Tuning a minibinder against an acidic patch of pullulanase

The starting design was an 84-residue helical minibinder, modeled against a sequence from a Bacillales pullulanase.

Target: MKITSYEVDKLNDPTGIITGDRYEFLLGLEVPEDDELFDENNSLDLRVILVVEETEARIVQYHFLNRSNGKVLDFGLEDEEEAVVLAFCKEHYNSK

Starting binder: NNNNLLGEDGMVALAIIRELREAFEAGNLDAEAFAEKYRDSLSLDMLRPFRIHVTHMKKRGEDPRLVRFLQKVKEAMKAVLARQ

The two are predicted to dock like this:
Amino acid sequence: MKITSYEVDKLNDPTGIITGDRYEFLLGLEVPEDDELFDENNSLDLRVILVVEETEARIVQYHFLNRSNGKVLDFGLEDEEEAVVLAFCKEHYNSK
Amino acid sequence: NNNNLLGEDGMVALAIIRELREAFEAGNLDAEAFAEKYRDSLSLDMLRPFRIHVTHMKKRGEDPRLVRFLQKVKEAMKAVLARQ
């Protein structure tokens, strides 16, 4: 699993219930043809909600998406994949 | 994607998960040995519903140690499949 593109938006939450800044990522993913996530007919995206507080960041929500139709796919991130995604989001949330 | 959860490959994946849960409860955690045991059932078509079932188990609050063990077995199964 490789992250090939990203878009990021900072979310405004007027409720103020949760501390920290929120960012919505849309990550373009590429998977090898021999991976169980591969679908020859569909590109794979990951939508991530990142919360950033002064000293830490955490993923609070994510969904795998079929890029062509926007459908939510019934996969979850495994621990190593989540670590890669978190590291990427921590590096890029202020880059746009 | 739920179509394959009830097919032959989905039923094989569920049977493997059931056996691995029993092994986990008994303290038998040799993921590589289990992957070799299942060699004749391995395919990407079986690994896909296997991963989906493990996702469902995680979402409903199954023991995180069990979920991690199942993920390790899945990676071992992918490695065995790549050698065939």

The binder laid its third and fourth helices against two acidic stretches of the target, mostly loop, around E36 and E78. From helix 3, binder R51 reached both stretches, while R48 and I52 rested on target F75. From helix 4, binder K74 and K78 paired with target carboxylates.

All structures and binding changes here came from computational prediction, and none was measured. Each step altered the best binder so far, called the reference.

Step 1. The first substitution was Q71->R, in helix 4, where the glutamine rested against target E78. It would seem from the prediction that this left affinity for the target higher. The arginine kept the contact and added a salt bridge to the same glutamate, so a positive charge probably suited this spot better than a neutral amide. The variant became the reference.

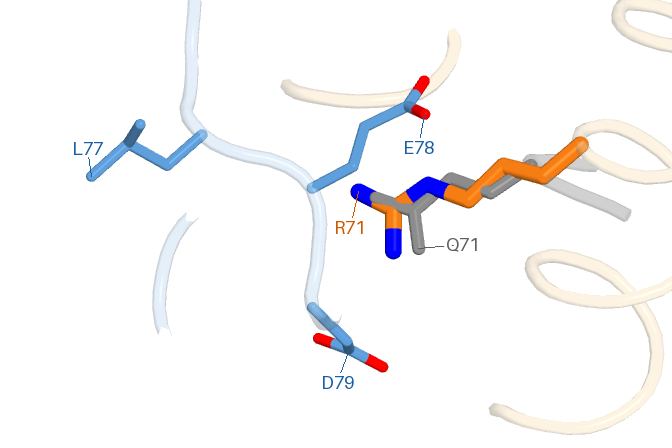
Q71->R beside target L77, E78 and D79, with the old side chain in gray, the new one in orange and target residues in blue. The close-ups each come from a single predicted structure, whose polar contacts are dashed; the text counts only contacts that most of the models share.

Step 2. A26->E changed a helix 1 residue with no lasting target contact, and K58->Y replaced a helix 3 lysine paired with target D79. In predicted binding, the pair made the binder far inferior to the reference. The model could not place it reliably. Losing the salt bridge was a plausible cause, though neither substitution was tested alone.

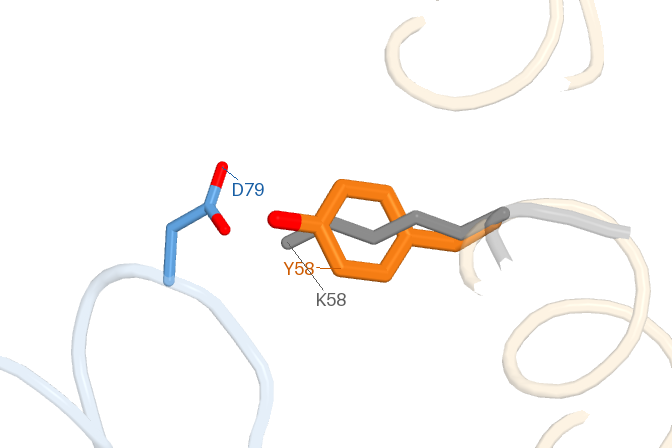
K58->Y near target D79, overlaid on the earlier pose.

Step 3. N1->L changed the binder's first residue, which grazed target D39 and L73, while R71->K shortened the side chain bridged to target E78. When these were modeled, the complex was destabilized. The leucine nestled against target L37, D39, L73 and F75, with a backbone hydrogen bond to D39, but the lysine lay on target E78 without a salt bridge. Arginine's longer reach may have mattered more than the added packing.

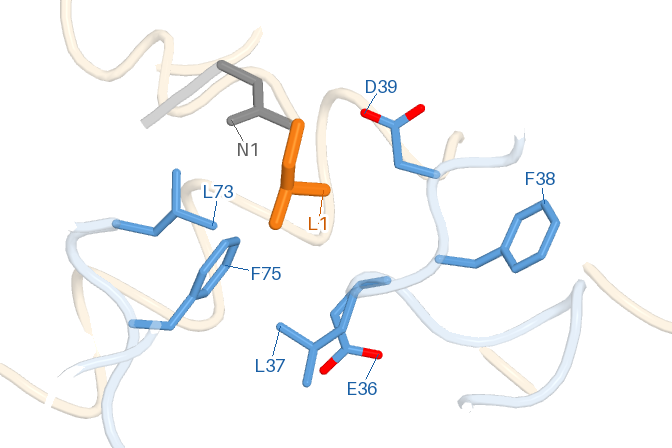
N1->L among target L37, D39, L73 and F75, with the old binder overlaid on the new pose.

Step 4. R83->A trimmed an arginine at the end of helix 4 that made no regular contact with the target. Predicted binding remained comparable, and the reference was kept. The alanine also stayed clear, suggesting that a positive charge this far from the interface contributed little.

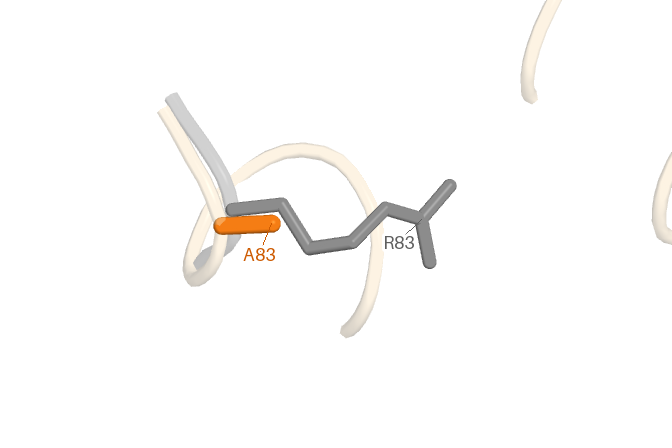
R83->A, with no target residue close enough to draw.

Step 5. K72->R exchanged basic residues at a helix 4 position that did not engage the target. With it introduced, computed affinity held steady. The arginine found no partner either, although it was next in sequence to binder R71, and it was not retained.

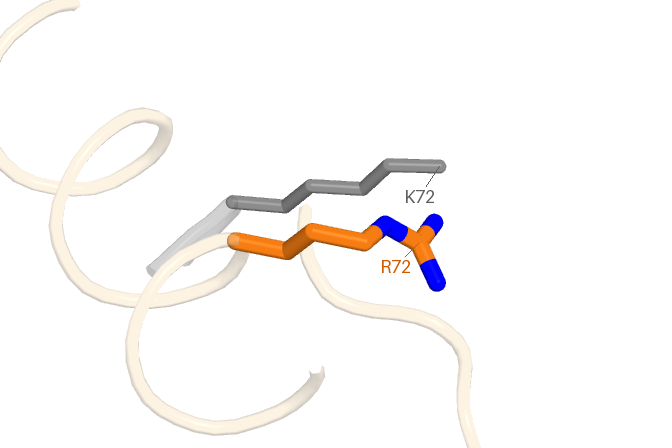
K72->R, with no target residue in range.

Step 6. K78->E reversed the charge of a helix 4 lysine that formed salt bridges with target D35 and E36. The model suggested that this left affinity far lower than before, and it gave no trustworthy pose. A carboxylate here would face the acidic loop, probably turning attraction into repulsion.

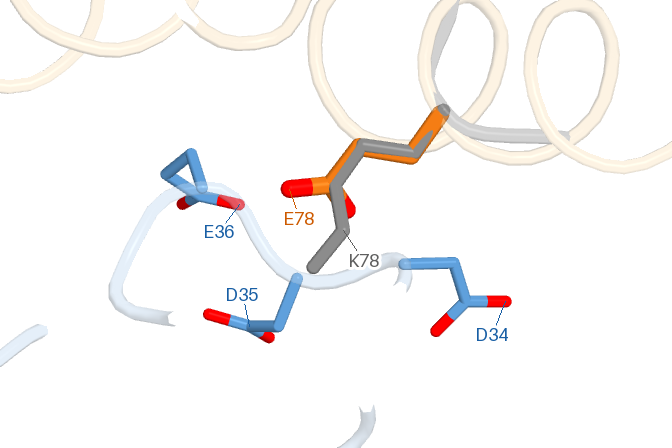
K78->E near target D34, D35 and E36, overlaid on the earlier pose.

Step 7. N2->T altered the binder's N-terminal loop, where the asparagine leaned on target D74. It would seem that this left predicted affinity about where it was. The threonine gave up the contact, which was apparently dispensable, and the reference stood.

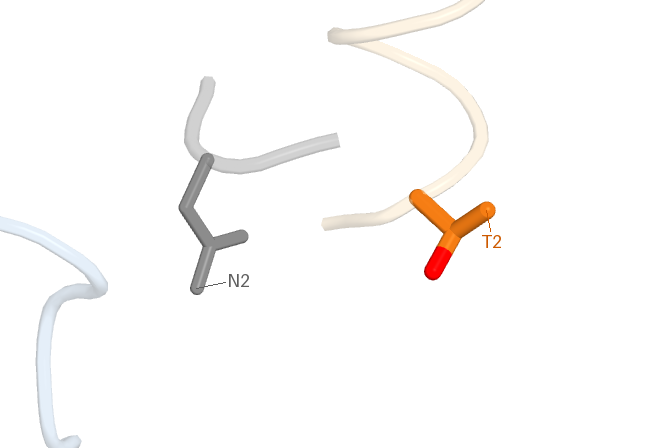
N2->T, with the old binder overlaid on the new pose and no target residue in range.

Step 8. E75->S removed a helix 4 carboxylate that sat near the like charges of target E36 and E78. In modeled binding, this made the binder inferior to the reference. The serine made no lasting contact, and binder L44 picked up packing on target E36. Relieving repulsion would normally help, so the contacts did not explain this result.

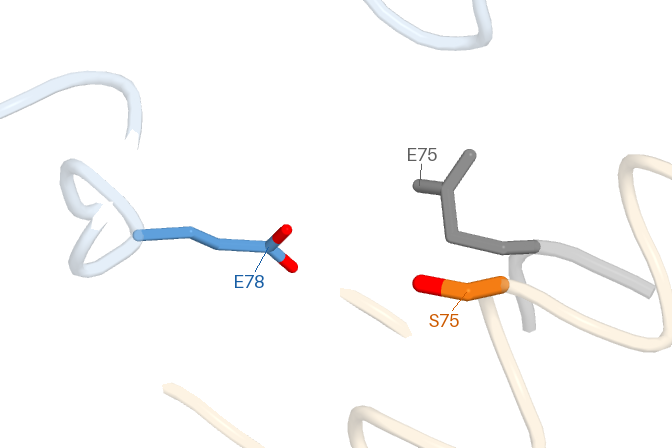
E75->S beside target E78.

Step 9. Four substitutions came together: L5->S, I52->E, R71->M and K74->Y. Binder L5 had no regular partner, I52 lay on target D74 and F75, R71 paired with target E78, and K74 bridged target E36 and E78. When the set was modeled, the complex was severely destabilized, with no dependable pose. It removed two positive charges and put an acid on a partly aromatic, partly acidic surface. Any of these could have contributed.

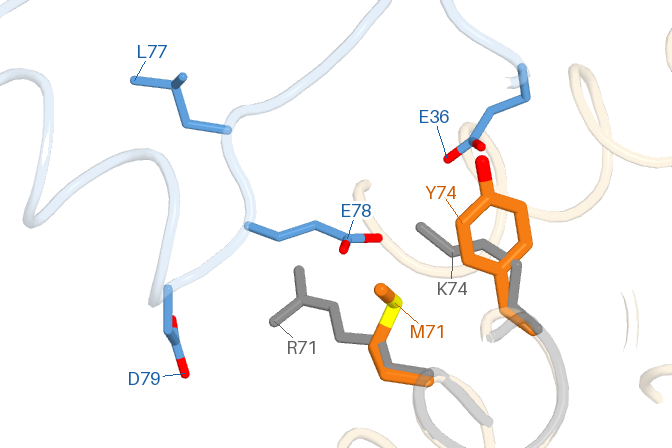
R71->M and K74->Y near target E36, E78 and D79, overlaid on the earlier pose.

Step 10. N3->V, in the N-terminal loop, and K59->E, in helix 3, changed two residues without stable target contacts. Predicted binding improved, and both were carried forward. The valine just brushed target F75, while the glutamate stayed away from the target. So light a contact hardly explained the gain, and neither substitution could be credited separately.

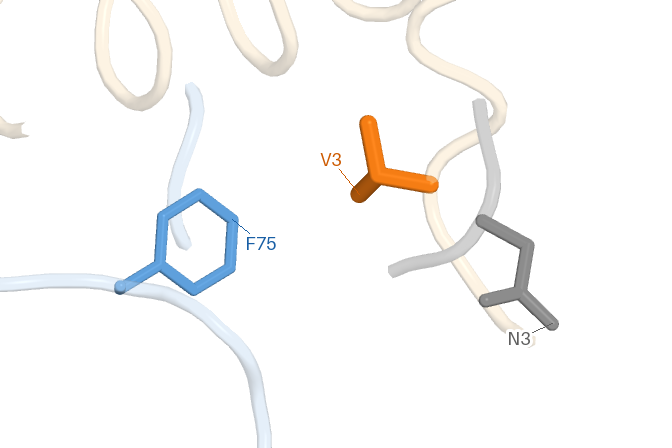
N3->V beside target F75.

Step 11. K72->R was tried on the new reference, where the lysine still had no target partner. With it introduced, expected affinity again held steady, and it was set aside. The arginine remained out of contact. Binder R71 lost a salt bridge it had by then formed with target D79, at no evident cost.

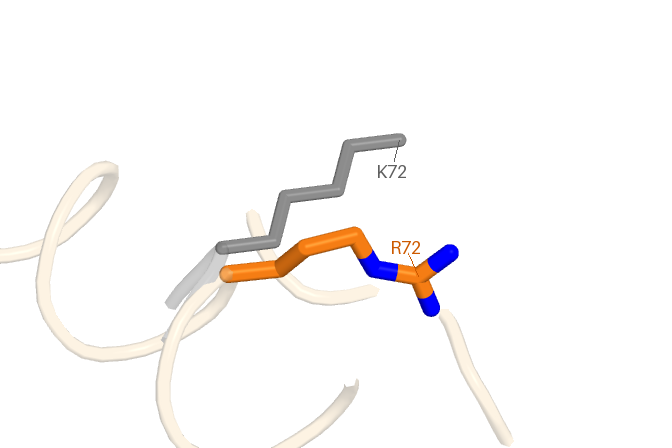
K72->R, again with no target residue near enough to draw.

Step 12. N28->D changed a loop residue away from the interface, and K78->R replaced the lysine paired with target D35 and E36. The model suggested that these left affinity about where it was, so neither was kept. The aspartate touched nothing on the target. The arginine preserved both salt bridges and added a salt bridge and a backbone hydrogen bond to target D34. Positive charge seemed to matter more here than extra contacts.

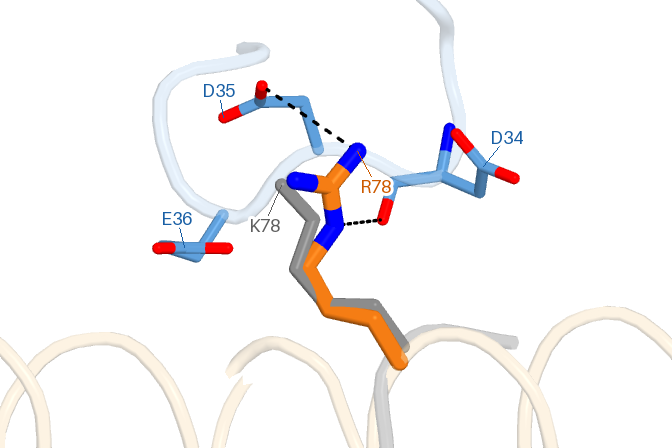
K78->R beside target D34, D35 and E36.

Step 13. L44->M and R48->Y both fell in helix 3. The leucine lay on target D34 and E36, while the arginine rested on target E36 and F75 and hydrogen-bonded to the backbone of target E36 and F38. It would seem that the pair left predicted affinity much lower, and no convincing pose emerged. Tyrosine could hardly reproduce arginine's charge and hydrogen bonding, which made it the likelier cause, though it was not isolated.

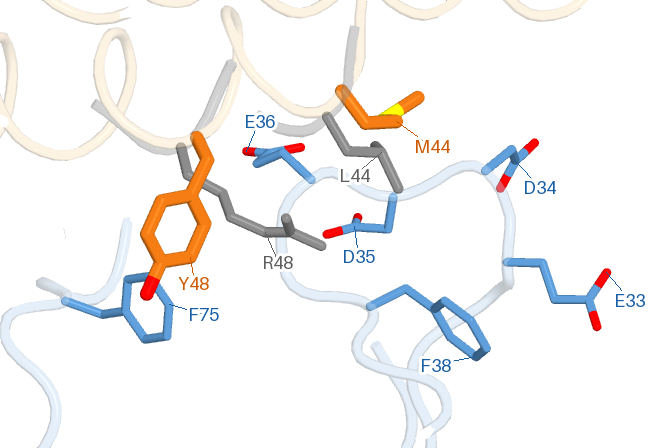
L44->M and R48->Y near target D34, E36, F38 and F75, overlaid on the earlier pose.

Step 14. R71->K replaced the arginine bridging target E78 and D79, and E75->N neutralized the acid near target E36 and E78. In predicted binding, these made the binder far inferior to the reference. The lysine only skimmed target L77, E78 and D79, and the asparagine grazed target E78, although binder T55 gained a hydrogen bond to the target G76 backbone. The result echoed steps 3 and 8, so both substitutions may have contributed.

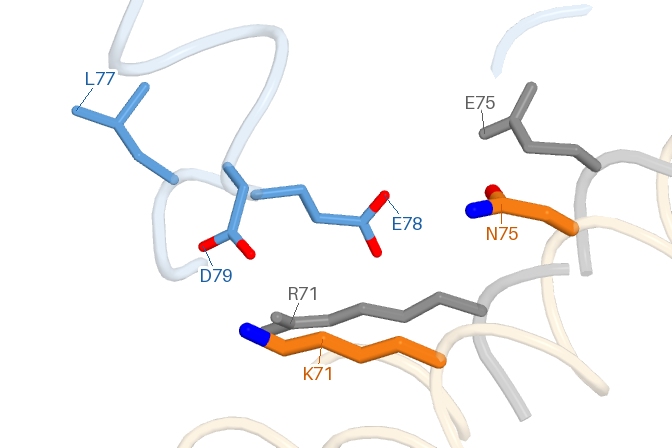
R71->K and E75->N beside target L77, E78 and D79.

Step 15. R68->K changed a helix 4 residue that had no persistent contact with the target. When it was modeled, the complex was essentially unaffected, and the reference stayed. The lysine was equally unengaged, which probably explained why this swap was tolerated.

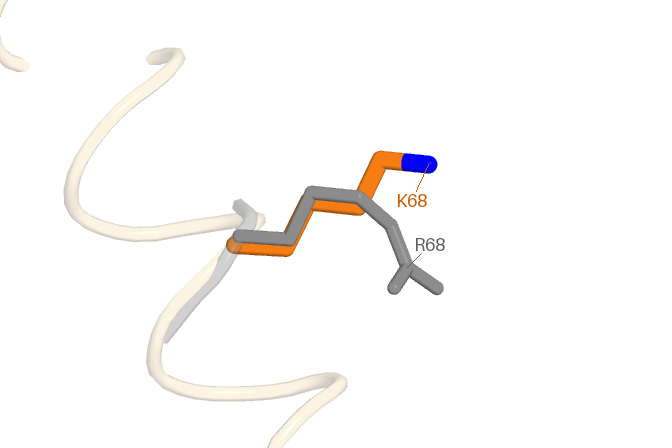
R68->K, with no target residue in range.

Step 16. H56->N, E75->D, K78->R and A82->I were made together. Binder H56 and A82 lightly touched target D74 and D34 respectively, E75 sat near target E36 and E78, and K78 paired with target D35 and E36. Predicted binding improved, and all four entered the reference. The asparagine lost contact, the shorter aspartate remained near only target E78, the arginine bridged to target E36, and the isoleucine packed against target D34. Added packing and reduced repulsion were possible reasons, but the credit could not be divided.

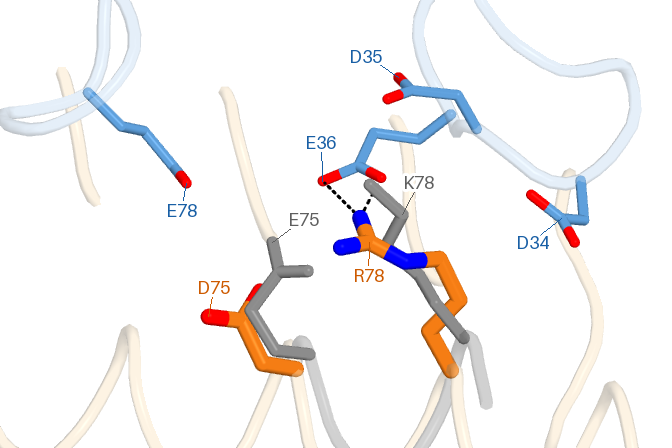
K78->R and E75->D beside target D34, D35, E36 and E78.

Step 17. L44->F enlarged the helix 3 residue lying on target D34 and E36. With it introduced, computed affinity held steady, and the leucine was retained. The ring extended the contact to target D35, but an acidic loop probably offered little reward for more hydrophobic surface.

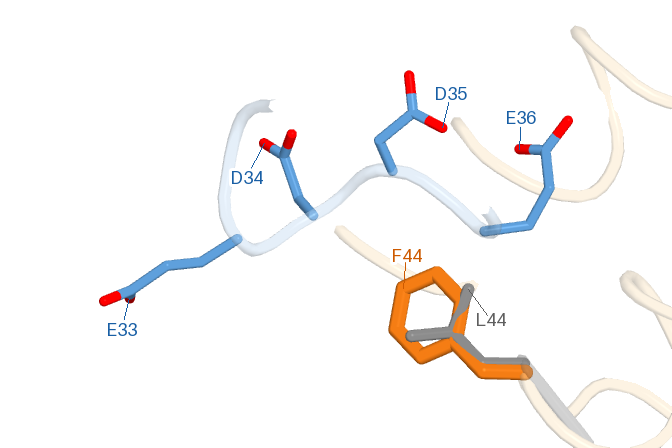
L44->F beside target D34, D35 and E36.

Step 18. R51->E reversed a charge in the middle of the interface. The arginine formed salt bridges with target E36 and E81, hydrogen-bonded to the target G76 backbone, and packed on target L37, F75 and E78. The model suggested that this left affinity far lower than before, and it could not settle on a pose. Glutamate presumably forfeited the polar interactions and repelled the surrounding acids.

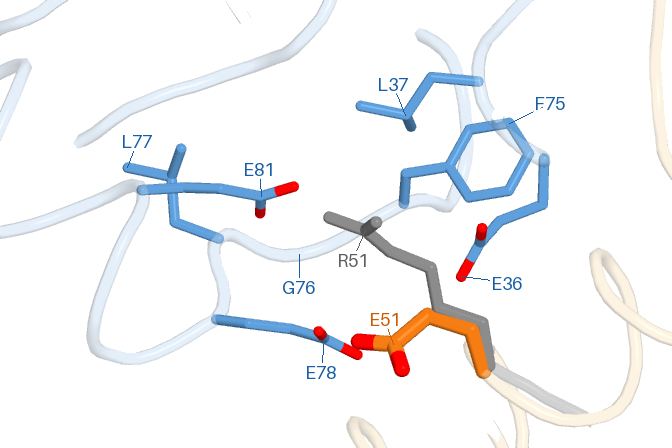
R51->E among target E36, F75, G76, E78 and E81, overlaid on the earlier pose.

The best design overall was the one from step 16, carrying N3->V, H56->N, K59->E, Q71->R, E75->D, K78->R and A82->I. Its interface was modeled with confidence, and its predicted binding was far better than that of the starting design.

Final binder: NNVNLLGEDGMVALAIIRELREAFEAGNLDAEAFAEKYRDSLSLDMLRPFRIHVTNMKERGEDPRLVRFLRKVKDAMRAVLIRQ

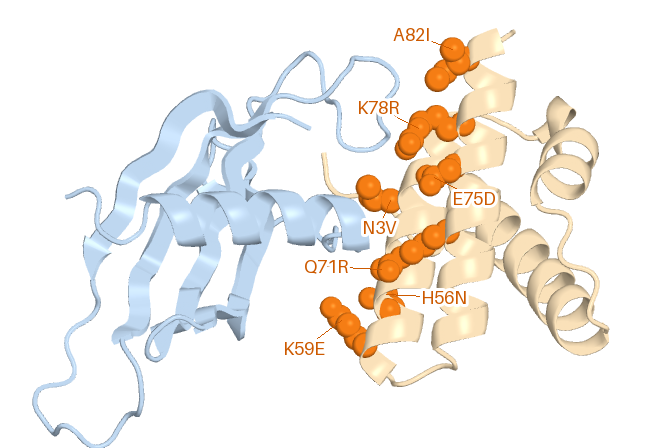
The final complex, with the target in pale blue, the binder in pale orange and the side chains that differ from the start as orange spheres.

The predictions favored positive charges placed directly against the target's acids. Single substitutions supported binder R51 between target E36 and E81, arginine at binder position 71 by target E78 and D79, and a basic residue at binder position 78 by target E36. Binder R48, K58 and K74 appeared to add to this network, though they were changed only in combinations. Nonpolar side chains supplied packing, with binder I52 on target F75 and binder L44 and I82 on target D34.

The predictions argued against acids at binder positions 51 and 78 and, less directly, against lysine at 71. They also argued against neutralizing binder position 75, where the better designs kept an acid for reasons the contacts did not reveal. Extra bulk at binder position 44 and changes to basic residues away from the interface brought no expected gain.